What does it take to hold a surface that offers a little of everything and a lot of nothing? The target is a DUF732 domain-containing protein from Mycobacterium. The site in question mixes short strand segments with loops and shows glutamines, tyrosines, prolines and a few charges of both signs. It has no large greasy patch, so a binder must match polar groups, stack against rings and pair charges all at once.

What are the starting materials? The binder is an antibody Fv, numbered here sequentially along each chain.

Target sequence: MANVEEHTQGFLVEWYGPQAPTNSIGDVVDRLNNSAASASTDGKQVRLLTAMGVPADDYAFGVFAAESAALVAQVCQDAGDPAQRISSAVGWMRSRDC

Starting heavy and light chains: VH: EVQLVESGGGLVQPGGSLRLSCAASEFTIDDYLMSWVRQAPGKGLEWVSVILESGTIYYADSVKGRFTISRDSSKNTLYLQMNSLRAEDTAVYYCARLLKTTAFEYWGQGTLVTVSS VL: DIQMTQPPSPLFASVGDRVTITCRASQSIKKWVAWYQQKPGKAPKLLIYKASTLQSGVPSRFSGSGSETEFTLTISSLQPDDFATYYCQQGDNYTITFGQGTKVEIK

Predicted structure:
Amino acid sequence: MANVEEHTQGFLVEWYGPQAPTNSIGDVVDRLNNSAASASTDGKQVRLLTAMGVPADDYAFGVFAAESAALVAQVCQDAGDPAQRISSAVGWMRSRDC
Amino acid sequence: EVQLVESGGGLVQPGGSLRLSCAASEFTIDDYLMSWVRQAPGKGLEWVSVILESGTIYYADSVKGRFTISRDSSKNTLYLQMNSLRAEDTAVYYCARLLKTTAFEYWGQGTLVTVSS
Amino acid sequence: DIQMTQPPSPLFASVGDRVTITCRASQSIKKWVAWYQQKPGKAPKLLIYKASTLQSGVPSRFSGSGSETEFTLTISSLQPDDFATYYCQQGDNYTITFGQGTKVEIK
Repeated sequence: MANVEEHTQGFLVEWYGPQAPTNSIGDVVDRLNNSAASASTDGKQVRLLTAMGVPADDYAFGVFAAESAALVAQVCQDAGDPAQRISSAVGWMRSRDC
Repeated sequence: EVQLVESGGGLVQPGGSLRLSCAASEFTIDDYLMSWVRQAPGKGLEWVSVILESGTIYYADSVKGRFTISRDSSKNTLYLQMNSLRAEDTAVYYCARLLKTTAFEYWGQGTLVTVSS
Repeated sequence: DIQMTQPPSPLFASVGDRVTITCRASQSIKKWVAWYQQKPGKAPKLLIYKASTLQSGVPSRFSGSGSETEFTLTISSLQPDDFATYYCQQGDNYTITFGQGTKVEIK
């Protein structure tokens, strides 16, 4: 279970239709993690928390903890997986056993 | 009902500039993929540009560096700034709202741009 | 960019004919093709998306099929209102291309 770091916000990233990597979500996760790691070496806080493909709906999403939506958009673009939609997100996590 | 109304077309000399507007009603343009498509007289459809919900933008190679798509959320209006216009840019320009599949669901009526000396 | 190729126009047909219009993509686009009808002086109208999903309000005589690189639009029994130009379209990687169009004309 990953915690959102202090001074970061949650962001939902969505991919739809032909752009949704529902059968290759693991590859997308690897690219996004690599891109986020590169951005983090400059002191910017961004981290992929989870991602999921939903093949029946031609839909996929990822959740980031990050300083800003702009940073998330850059990470996705640099990974070769440009976000179609980015939304500010709030979440709830079960303490201690998440 | 969903409406898209283009304006700003007209006659312009080569090398000139125009800005097209597309006023949208009954939906918020930031929530959809929005695009410009053009059609030269007697010719087929040619995609020009798309702006994603995230704000990411793509252009056709034929217009890169000369055209700029943008939107103004407060006016619910899509724009196409066209610079360094050429005779081959003469066309009816359509504004469109896209489905998430990139199909063109709603189209405006079009606005004619004529580039001629 | 992905090229979308439609056979040369025109396609001549009579009212009542079964009309088939083809479209080829230069590489696989899976099911992600859309079809449009356009009449002179009018904006295009979406008929079909996702290869075979009929847009709301489109008559059931229109259907679509195909996958990967080969797609067809079929009009099961051509009506007078169906004489028009038809375009296929794809948008992989948000780089959109249309076919050249196929004009269906009266025989």

Can the outcomes below be taken as binding data? No: structures and verdicts alike are computed, forecasts of interface quality that no experiment has tested.

How does the starting design sit in its model? Heavy-chain Leu33, Glu53 and Ser54 gather around target Gln84, and Lys100 lies against target Tyr16. On the light chain, Lys31 forms a salt bridge with target Asp58, Trp32 covers Gly17 and Pro18, and Gly91, Asn93 and Tyr94 meet Gln19. This design is the first baseline.

## Trial 1: heavy-chain L33S and S54D

What happens when heavy-chain L33S and S54D are made together? Leu33 packs against target Gln84. The Ser54 side chain hydrogen-bonds to the backbone of Ala83, while its backbone pairs with that of Gln84.

The pair is predicted to be strongly deleterious, so the baseline stays. The model no longer settles on a reliable placement for either residue. A likely reason is that Ser33 gives up greasy bulk while Asp54 adds a negative charge, though the two costs cannot be separated.

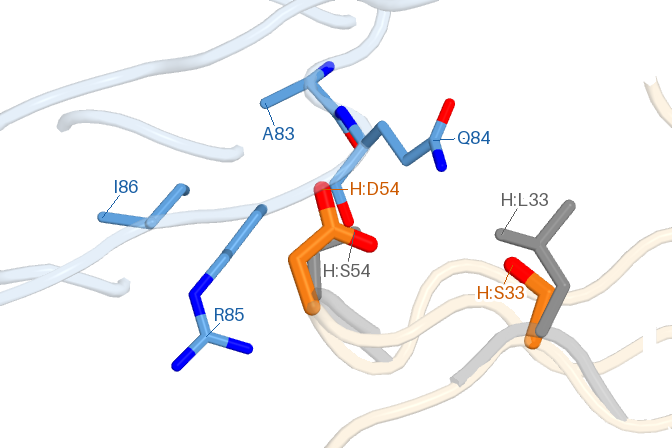
Heavy-chain L33S and S54D laid onto the earlier pose, with old side chains gray, new ones orange and target Ala83, Gln84, Arg85 and Ile86 blue. Dashes in these pictures mark polar contacts in a single prediction; the discussion ignores those that don't recur across predictions.

## Trial 2: heavy-chain Y58R and T102D

Can charge be added at two lightly used positions, with heavy-chain Y58R and T102D? Tyr58 only grazes target Gln77 and Pro82, and Thr102 makes slight contact with Gln19.

This is computed to be highly unfavorable, and the baseline is kept. Neither new residue has a dependable position in the model. Arg58 gives up an aromatic ring near a proline, which may contribute, but such slight starting contacts do not explain so large a drop.

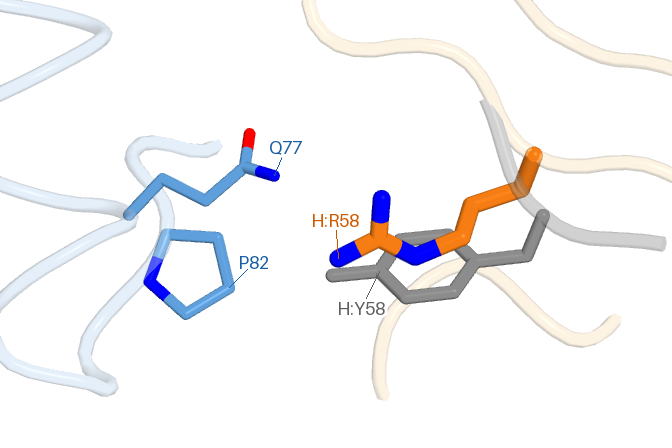
Heavy-chain Y58R beside target Gln77 and Pro82.

## Trial 3: heavy-chain L33Q and K100N

Would amides serve better, as heavy-chain L33Q and K100N? Leu33 again starts against target Gln84, and Lys100 lies along Tyr16.

The edits are predicted to be deleterious, by a plain margin rather than a huge one, and the baseline does not change. The modelled pose is again too uncertain to read new contacts from. Gln33 is polar where Leu was greasy, and Asn100 is shorter and uncharged; either loss could matter.

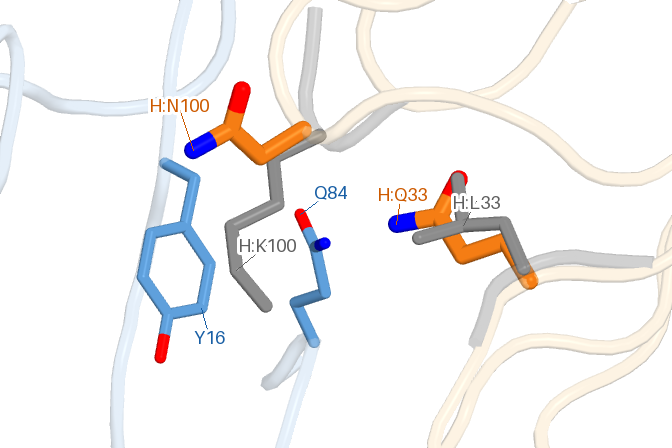
Heavy-chain L33Q and K100N laid onto the earlier pose, with target Tyr16 and Gln84.

## Trial 4: light-chain G91A and N93S

How sensitive is the light-chain loop to small swaps such as G91A and N93S? Both original residues use their backbones to hydrogen-bond with target Gln19.

The result is predicted to be neutral, so the baseline remains in place. Ala91 now just brushes Pro18, and Ser93 just brushes Gln19, with both backbone hydrogen bonds gone from the model. The contacts alone would suggest a loss, and they do not explain why none is predicted.

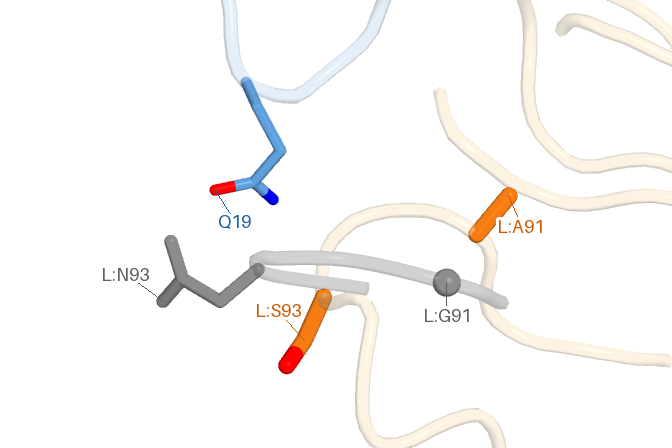
Light-chain G91A and N93S, with the old binder laid onto the new pose, near target Gln19.

## Trial 5: light-chain K31N and D92H

Does the light chain need its charges, or will K31N and D92H do? Lys31 forms a salt bridge with target Asp58, while Asp92 has only marginal contact with Pro18 and Gln19.

The pair is computed to be unfavorable by a wide margin, leaving the baseline as it was. No trustworthy placement emerges for Asn31 or His92. Asn carries no charge to answer Asp58, which is a plausible cause, although His92 arrives at the same time.

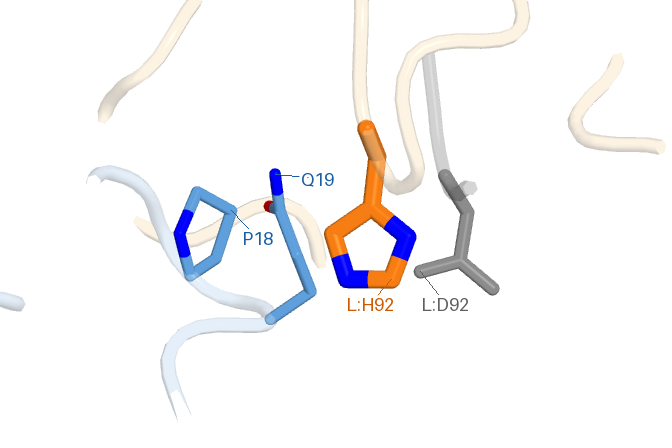
Light-chain D92H near target Pro18 and Gln19.

## Trial 6: heavy-chain D31W and light-chain W32K

What if a tryptophan appears on one chain and disappears from the other, through heavy-chain D31W and light-chain W32K? Heavy-chain Asp31 has no steady contact with the target. Light-chain Trp32 packs over target Gly17, Pro18 and Asp58.

The combination is predicted to be severely deleterious, and the baseline holds. The model cannot place either new side chain with confidence. Lys32 lacks the broad aromatic surface that covers Pro18, which probably hurts, but Trp31 may share the blame.

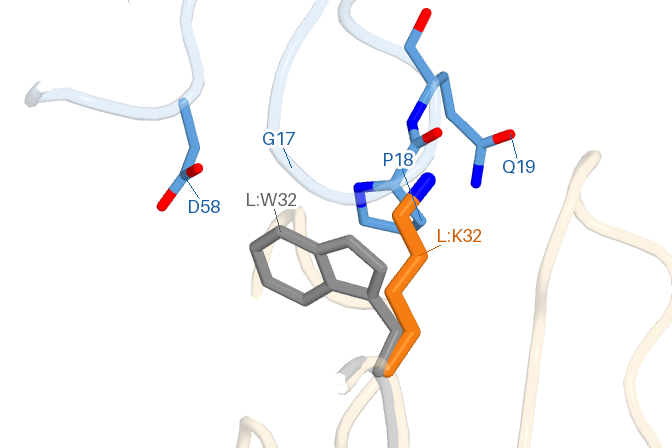
Light-chain W32K laid onto the earlier pose, with target Gly17, Pro18, Gln19 and Asp58.

## Trial 7: heavy-chain K100Y and light-chain Y94S

Can an aromatic ring move from light chain to heavy, as in heavy-chain K100Y with light-chain Y94S? Lys100 packs against target Tyr16. Tyr94 packs on Gln19 and Gln84 and also hydrogen-bonds to Gln84.

The exchange is computed to be very unfavorable, so the baseline stands. Its binding pose is not resolved with any certainty. Ser94 is too small to replace the ring, and Tyr100 drops a positive charge; the trial cannot say which weighs more.

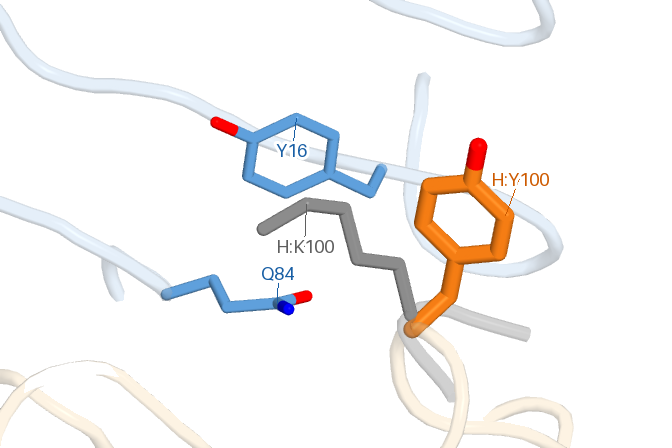
Heavy-chain K100Y laid onto the earlier pose, with target Tyr16 and Gln84.

## Trial 8: heavy-chain L33I and light-chain D92G

What does a gentler pair do, heavy-chain L33I with light-chain D92G? Leu33 packs on target Gln84, and Asp92 grazes Pro18 and Gln19.

It is predicted to be neutral, and the baseline is not replaced. Ile33 touches Gln84 more lightly, while Gly92 keeps the same faint contacts as Asp. Ile is as greasy as Leu and similar in size, which fits the lack of change.

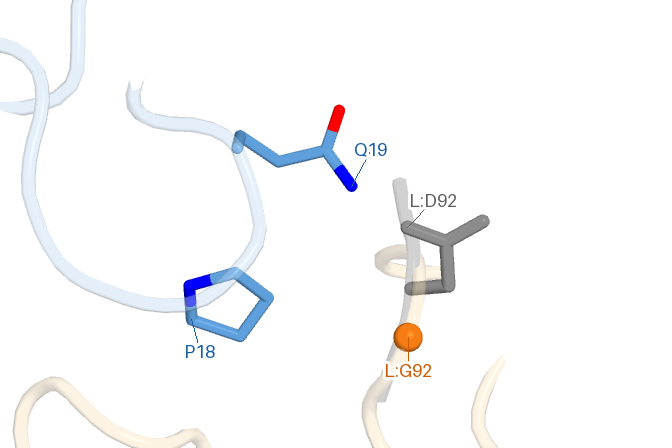
Light-chain D92G near target Pro18 and Gln19.

## Trial 9: heavy-chain Y58F and K100R

What follows from two conservative swaps, heavy-chain Y58F and K100R? Tyr58 barely reaches target Gln77 and Pro82, and Lys100 packs on Tyr16.

Together they are predicted to be strongly beneficial, and the edited design becomes the new baseline. Phe58 now packs on Pro82, while Arg100 keeps the contact with Tyr16. A less polar ring suits a proline, and Arg preserves the positive charge; how the gain divides between them is unknown.

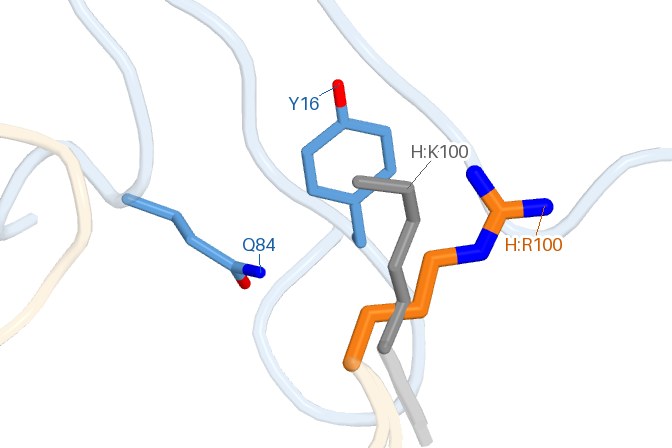
Heavy-chain K100R near target Tyr16 and Gln84.

## Trial 10: heavy-chain S54T and light-chain Y94L

Starting from that baseline, is there room for heavy-chain S54T and light-chain Y94L? Ser54 bonds to the Ala83 backbone, pairs backbone to backbone with Gln84, and packs on Ala83, Arg85 and Ile86. Tyr94 packs on target Gln19 and Pro82 and hydrogen-bonds to Gln84.

The edits are computed to be unfavorable, and the baseline is retained. Thr54 keeps its side-chain hydrogen bond but loses the backbone pairing, as does neighboring Glu53. Leu94 touches only Gln19. Leu has neither a ring nor a polar group, a likely part of the cost.

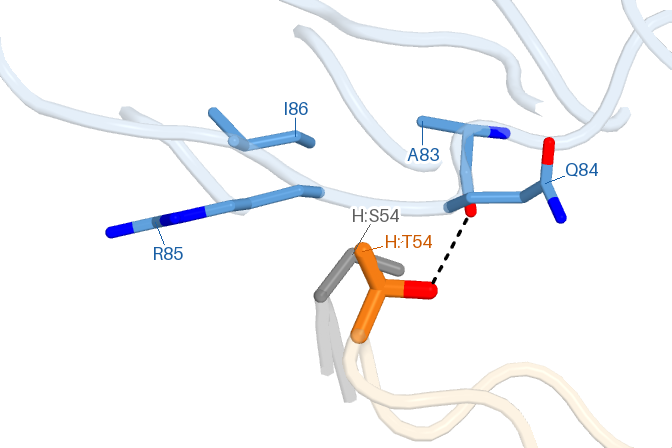
Heavy-chain S54T near target Ala83, Gln84, Arg85 and Ile86.

## Trial 11: heavy-chain L52Y and light-chain Y94F

Does the site respond to a change of rings, heavy-chain L52Y with light-chain Y94F? Leu52 packs on target Gln84. Tyr94 still covers Gln19 and Pro82 and holds its hydrogen bond to Gln84.

This pair is predicted to be beneficial, a plain step up, and it is carried forward as the baseline. Tyr52 reaches both Tyr16 and Gln84, and Glu53 gains a hydrogen bond to Tyr16. Phe94 keeps its packing but gives up the bond to Gln84. Aromatic contact between Tyr52 and Tyr16 is a reasonable explanation, though not an isolated one.

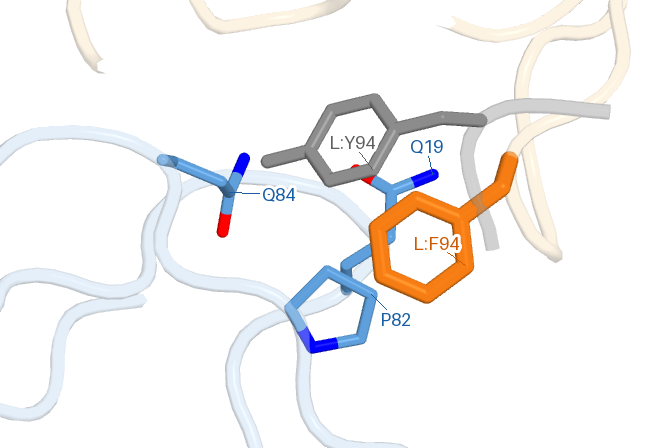
Light-chain Y94F near target Gln19, Pro82 and Gln84.

## Trial 12: heavy-chain T56I and light-chain D92Q

Can a hydrogen bond be traded for greasy contact, with heavy-chain T56I alongside light-chain D92Q? The Thr56 side chain bonds to the backbone of target Ala83, and Asp92 packs on Pro18.

The trade is computed to be favorable, again by a plain margin, and the result is the new baseline. Ile56 packs on Pro82, while Gln92 only skims Pro18 and Gln19. Nearby, the backbones of Asn93 and Phe94 now hydrogen-bond to Gln19. Nonpolar Ile beside proline makes chemical sense, but Gln92 may also contribute.

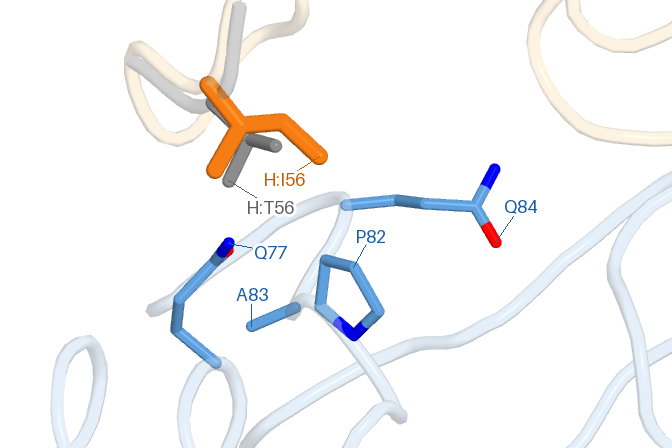
Heavy-chain T56I near target Gln77, Pro82, Ala83 and Gln84.

## Trial 13: heavy-chain R100N and light-chain Q92E

Is the charge at heavy-chain position 100 needed now, or can R100N join light-chain Q92E? Arg100 forms a salt bridge with target Glu14 and packs on Tyr16, despite sitting close to like-charged Arg85. Gln92 makes only faint contact with Pro18 and Gln19.

The edits are predicted to be deleterious, so the baseline persists. Asn100 still packs on Tyr16 but loses the salt bridge, as an uncharged residue must. Glu92 gains a backbone hydrogen bond to Gln19 while Asn93 and Phe94 lose theirs, which clouds the cause.

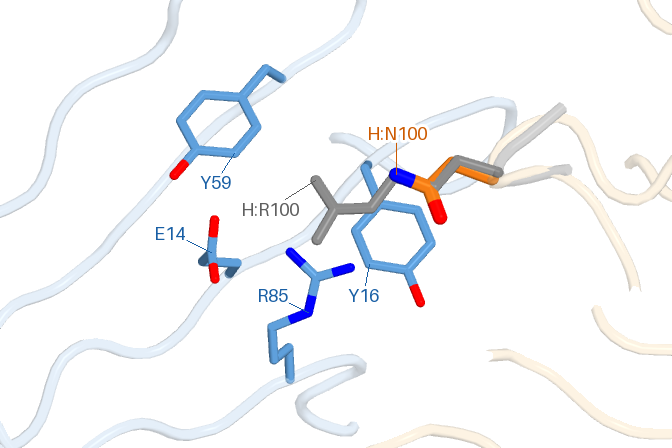
Heavy-chain R100N near target Glu14, Tyr16, Tyr59 and Arg85.

## Trial 14: heavy-chain L33F and Y52R

What if heavy-chain L33F supplies a ring while Y52R removes one? Leu33 now packs on target Tyr16, and Tyr52 on Tyr16 and Gln84.

The swap is computed to be extremely unfavorable, and the baseline is unchanged. Phe33 covers Tyr16 and Gln84, and Arg52 hydrogen-bonds to Gln19 and to the Pro82 backbone. Yet Tyr52's contact with Tyr16 and Arg100's salt bridge both vanish. Those losses may outweigh the new polar bonds.

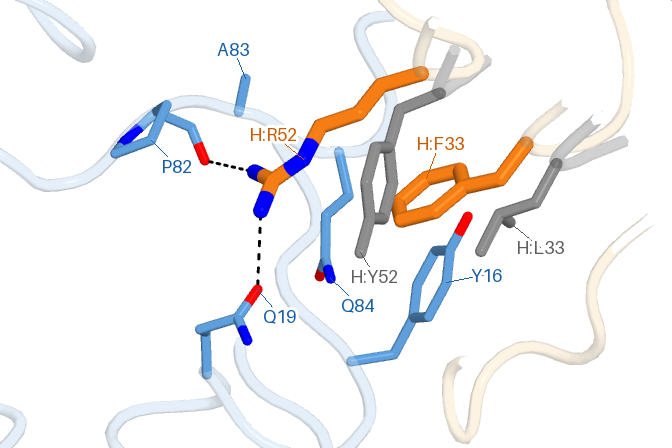
Heavy-chain L33F and Y52R near target Tyr16, Gln19, Pro82, Ala83 and Gln84.

## Trial 15: heavy-chain R100P and light-chain Q92D

Could a rigid residue do the job, with heavy-chain R100P and light-chain Q92D? Arg100 still bridges to target Glu14 and packs on Tyr16; Gln92 still skims Pro18 and Gln19.

The pair is predicted to be deleterious, and the baseline survives. Pro100 retains only the Tyr16 contact. Asp92 packs on Pro18, but the backbone bonds from Asn93 and Phe94 to Gln19 disappear. Proline cannot supply the charge that Glu14 attracts, a probable factor.

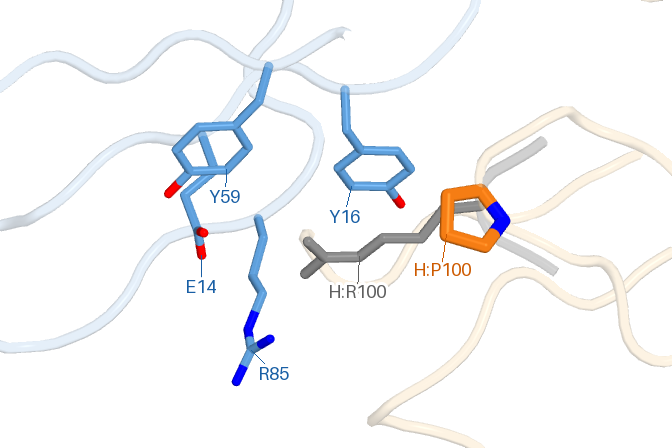
Heavy-chain R100P near target Glu14, Tyr16, Tyr59 and Arg85.

## Trial 16: heavy-chain I56F and R100Q

Will a longer amide at position 100 help, in heavy-chain R100Q with I56F? Ile56 packs on target Pro82, and Arg100 has its salt bridge to Glu14 and its contact with Tyr16.

The answer is computed to be unfavorable, and the baseline stays put. Phe56 still packs on Pro82 and Gln100 on Tyr16, but the salt bridge is gone, and Tyr52 no longer packs on Tyr16. The missing positive charge is again a plausible reason, with Phe56 a possible partner.

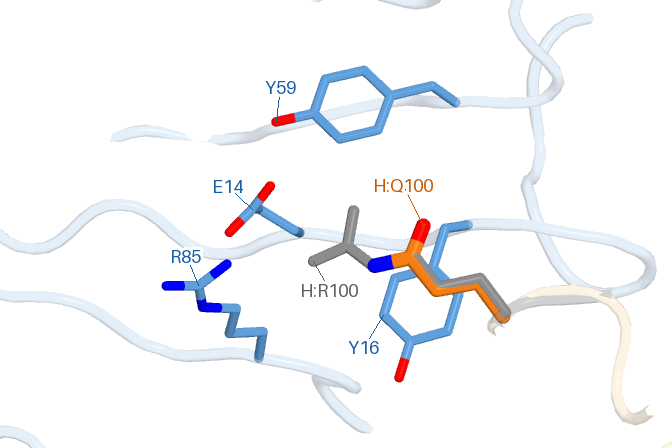
Heavy-chain R100Q near target Glu14, Tyr16, Tyr59 and Arg85.

## Trial 17: heavy-chain E53W and light-chain F94Q

Is bulk worth more than charge in heavy-chain E53W, made with light-chain F94Q? Glu53 hydrogen-bonds to target Tyr16, packs on Tyr16 and Arg85, and pairs its backbone with Gln84. Phe94 packs on Gln19, Pro82 and Gln84.

The edits are predicted to be profoundly deleterious, and the baseline is kept. Trp53 packs widely and keeps the backbone pairing, but not the bond to Tyr16. Gln94 merely brushes Gln19 and Pro82. Losing a negative charge beside Arg85 and a ring beside Pro82 could each contribute.

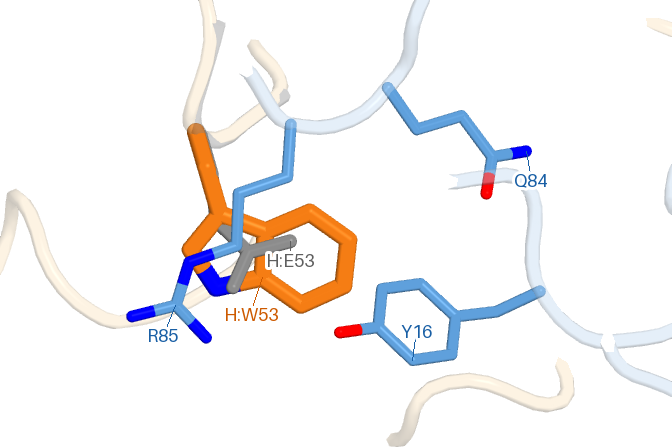
Heavy-chain E53W near target Tyr16, Gln84 and Arg85.

## Trial 18: heavy-chain L33V and light-chain F94L

Can both positions shrink slightly, with heavy-chain L33V and light-chain F94L? Leu33 packs on target Tyr16; Phe94 packs on Gln19, Pro82 and Gln84, and its backbone bonds to Gln19.

This is computed to be unfavorable, and the baseline is not displaced. Val33 and Leu94 keep their packing partners, but Tyr52 loses Tyr16, and the backbone bonds to Gln19 from Gly91, Asn93 and Phe94 go. Smaller, nonaromatic side chains may fill the site less well.

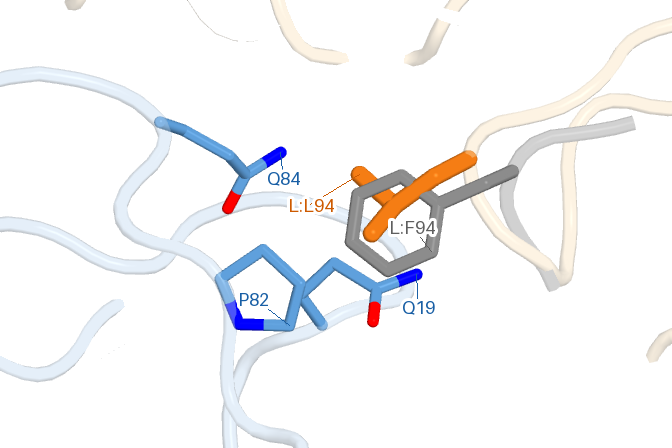
Light-chain F94L near target Gln19, Pro82 and Gln84.

## What this target wants

Which design finishes best? It is the one from trial 12, carrying heavy-chain L52Y, T56I, Y58F and K100R with light-chain D92Q and Y94F, and it is predicted to be far better than the start.

Final heavy and light chains: VH: EVQLVESGGGLVQPGGSLRLSCAASEFTIDDYLMSWVRQAPGKGLEWVSVIYESGIIFYADSVKGRFTISRDSSKNTLYLQMNSLRAEDTAVYYCARLLRTTAFEYWGQGTLVTVSS VL: DIQMTQPPSPLFASVGDRVTITCRASQSIKKWVAWYQQKPGKAPKLLIYKASTLQSGVPSRFSGSGSETEFTLTISSLQPDDFATYYCQQGQNFTITFGQGTKVEIK

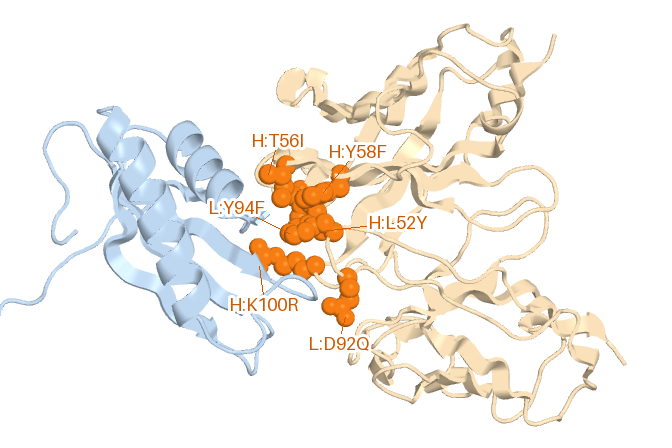
The whole final complex, with the target pale blue, the binder pale orange and the side chains that differ from the start shown as orange spheres.

What do the predictions favor at each position? On the heavy chain, they favor a medium-sized greasy residue at 33: Leu, with Ile tolerated early on. They favor Tyr at 52 against target Tyr16, Glu at 53 beside Tyr16 and Arg85, and small Ser at 54. Nonpolar Ile56 and Phe58 suit Pro82. Arg at 100 can answer Glu14, and every uncharged replacement tried there comes out worse, though always alongside another edit.

And on the light chain? Lys31 pairs with Asp58, Trp32 covers Pro18, and an aromatic at 94, best as Phe, lies over Gln19 and Pro82. Positions 91 and 93 tolerate small changes in the one trial that tests them. Position 92 accepts Gly or Gln, while the later acidic versions are confounded by the loss of Arg100.

What is best avoided? The predictions speak against polar residues at heavy-chain 33, loss of charge at heavy-chain 100 or light-chain 31, and loss of the rings at light-chain 32 and 94. Since the edits come in pairs, each of these is a lean rather than a proof.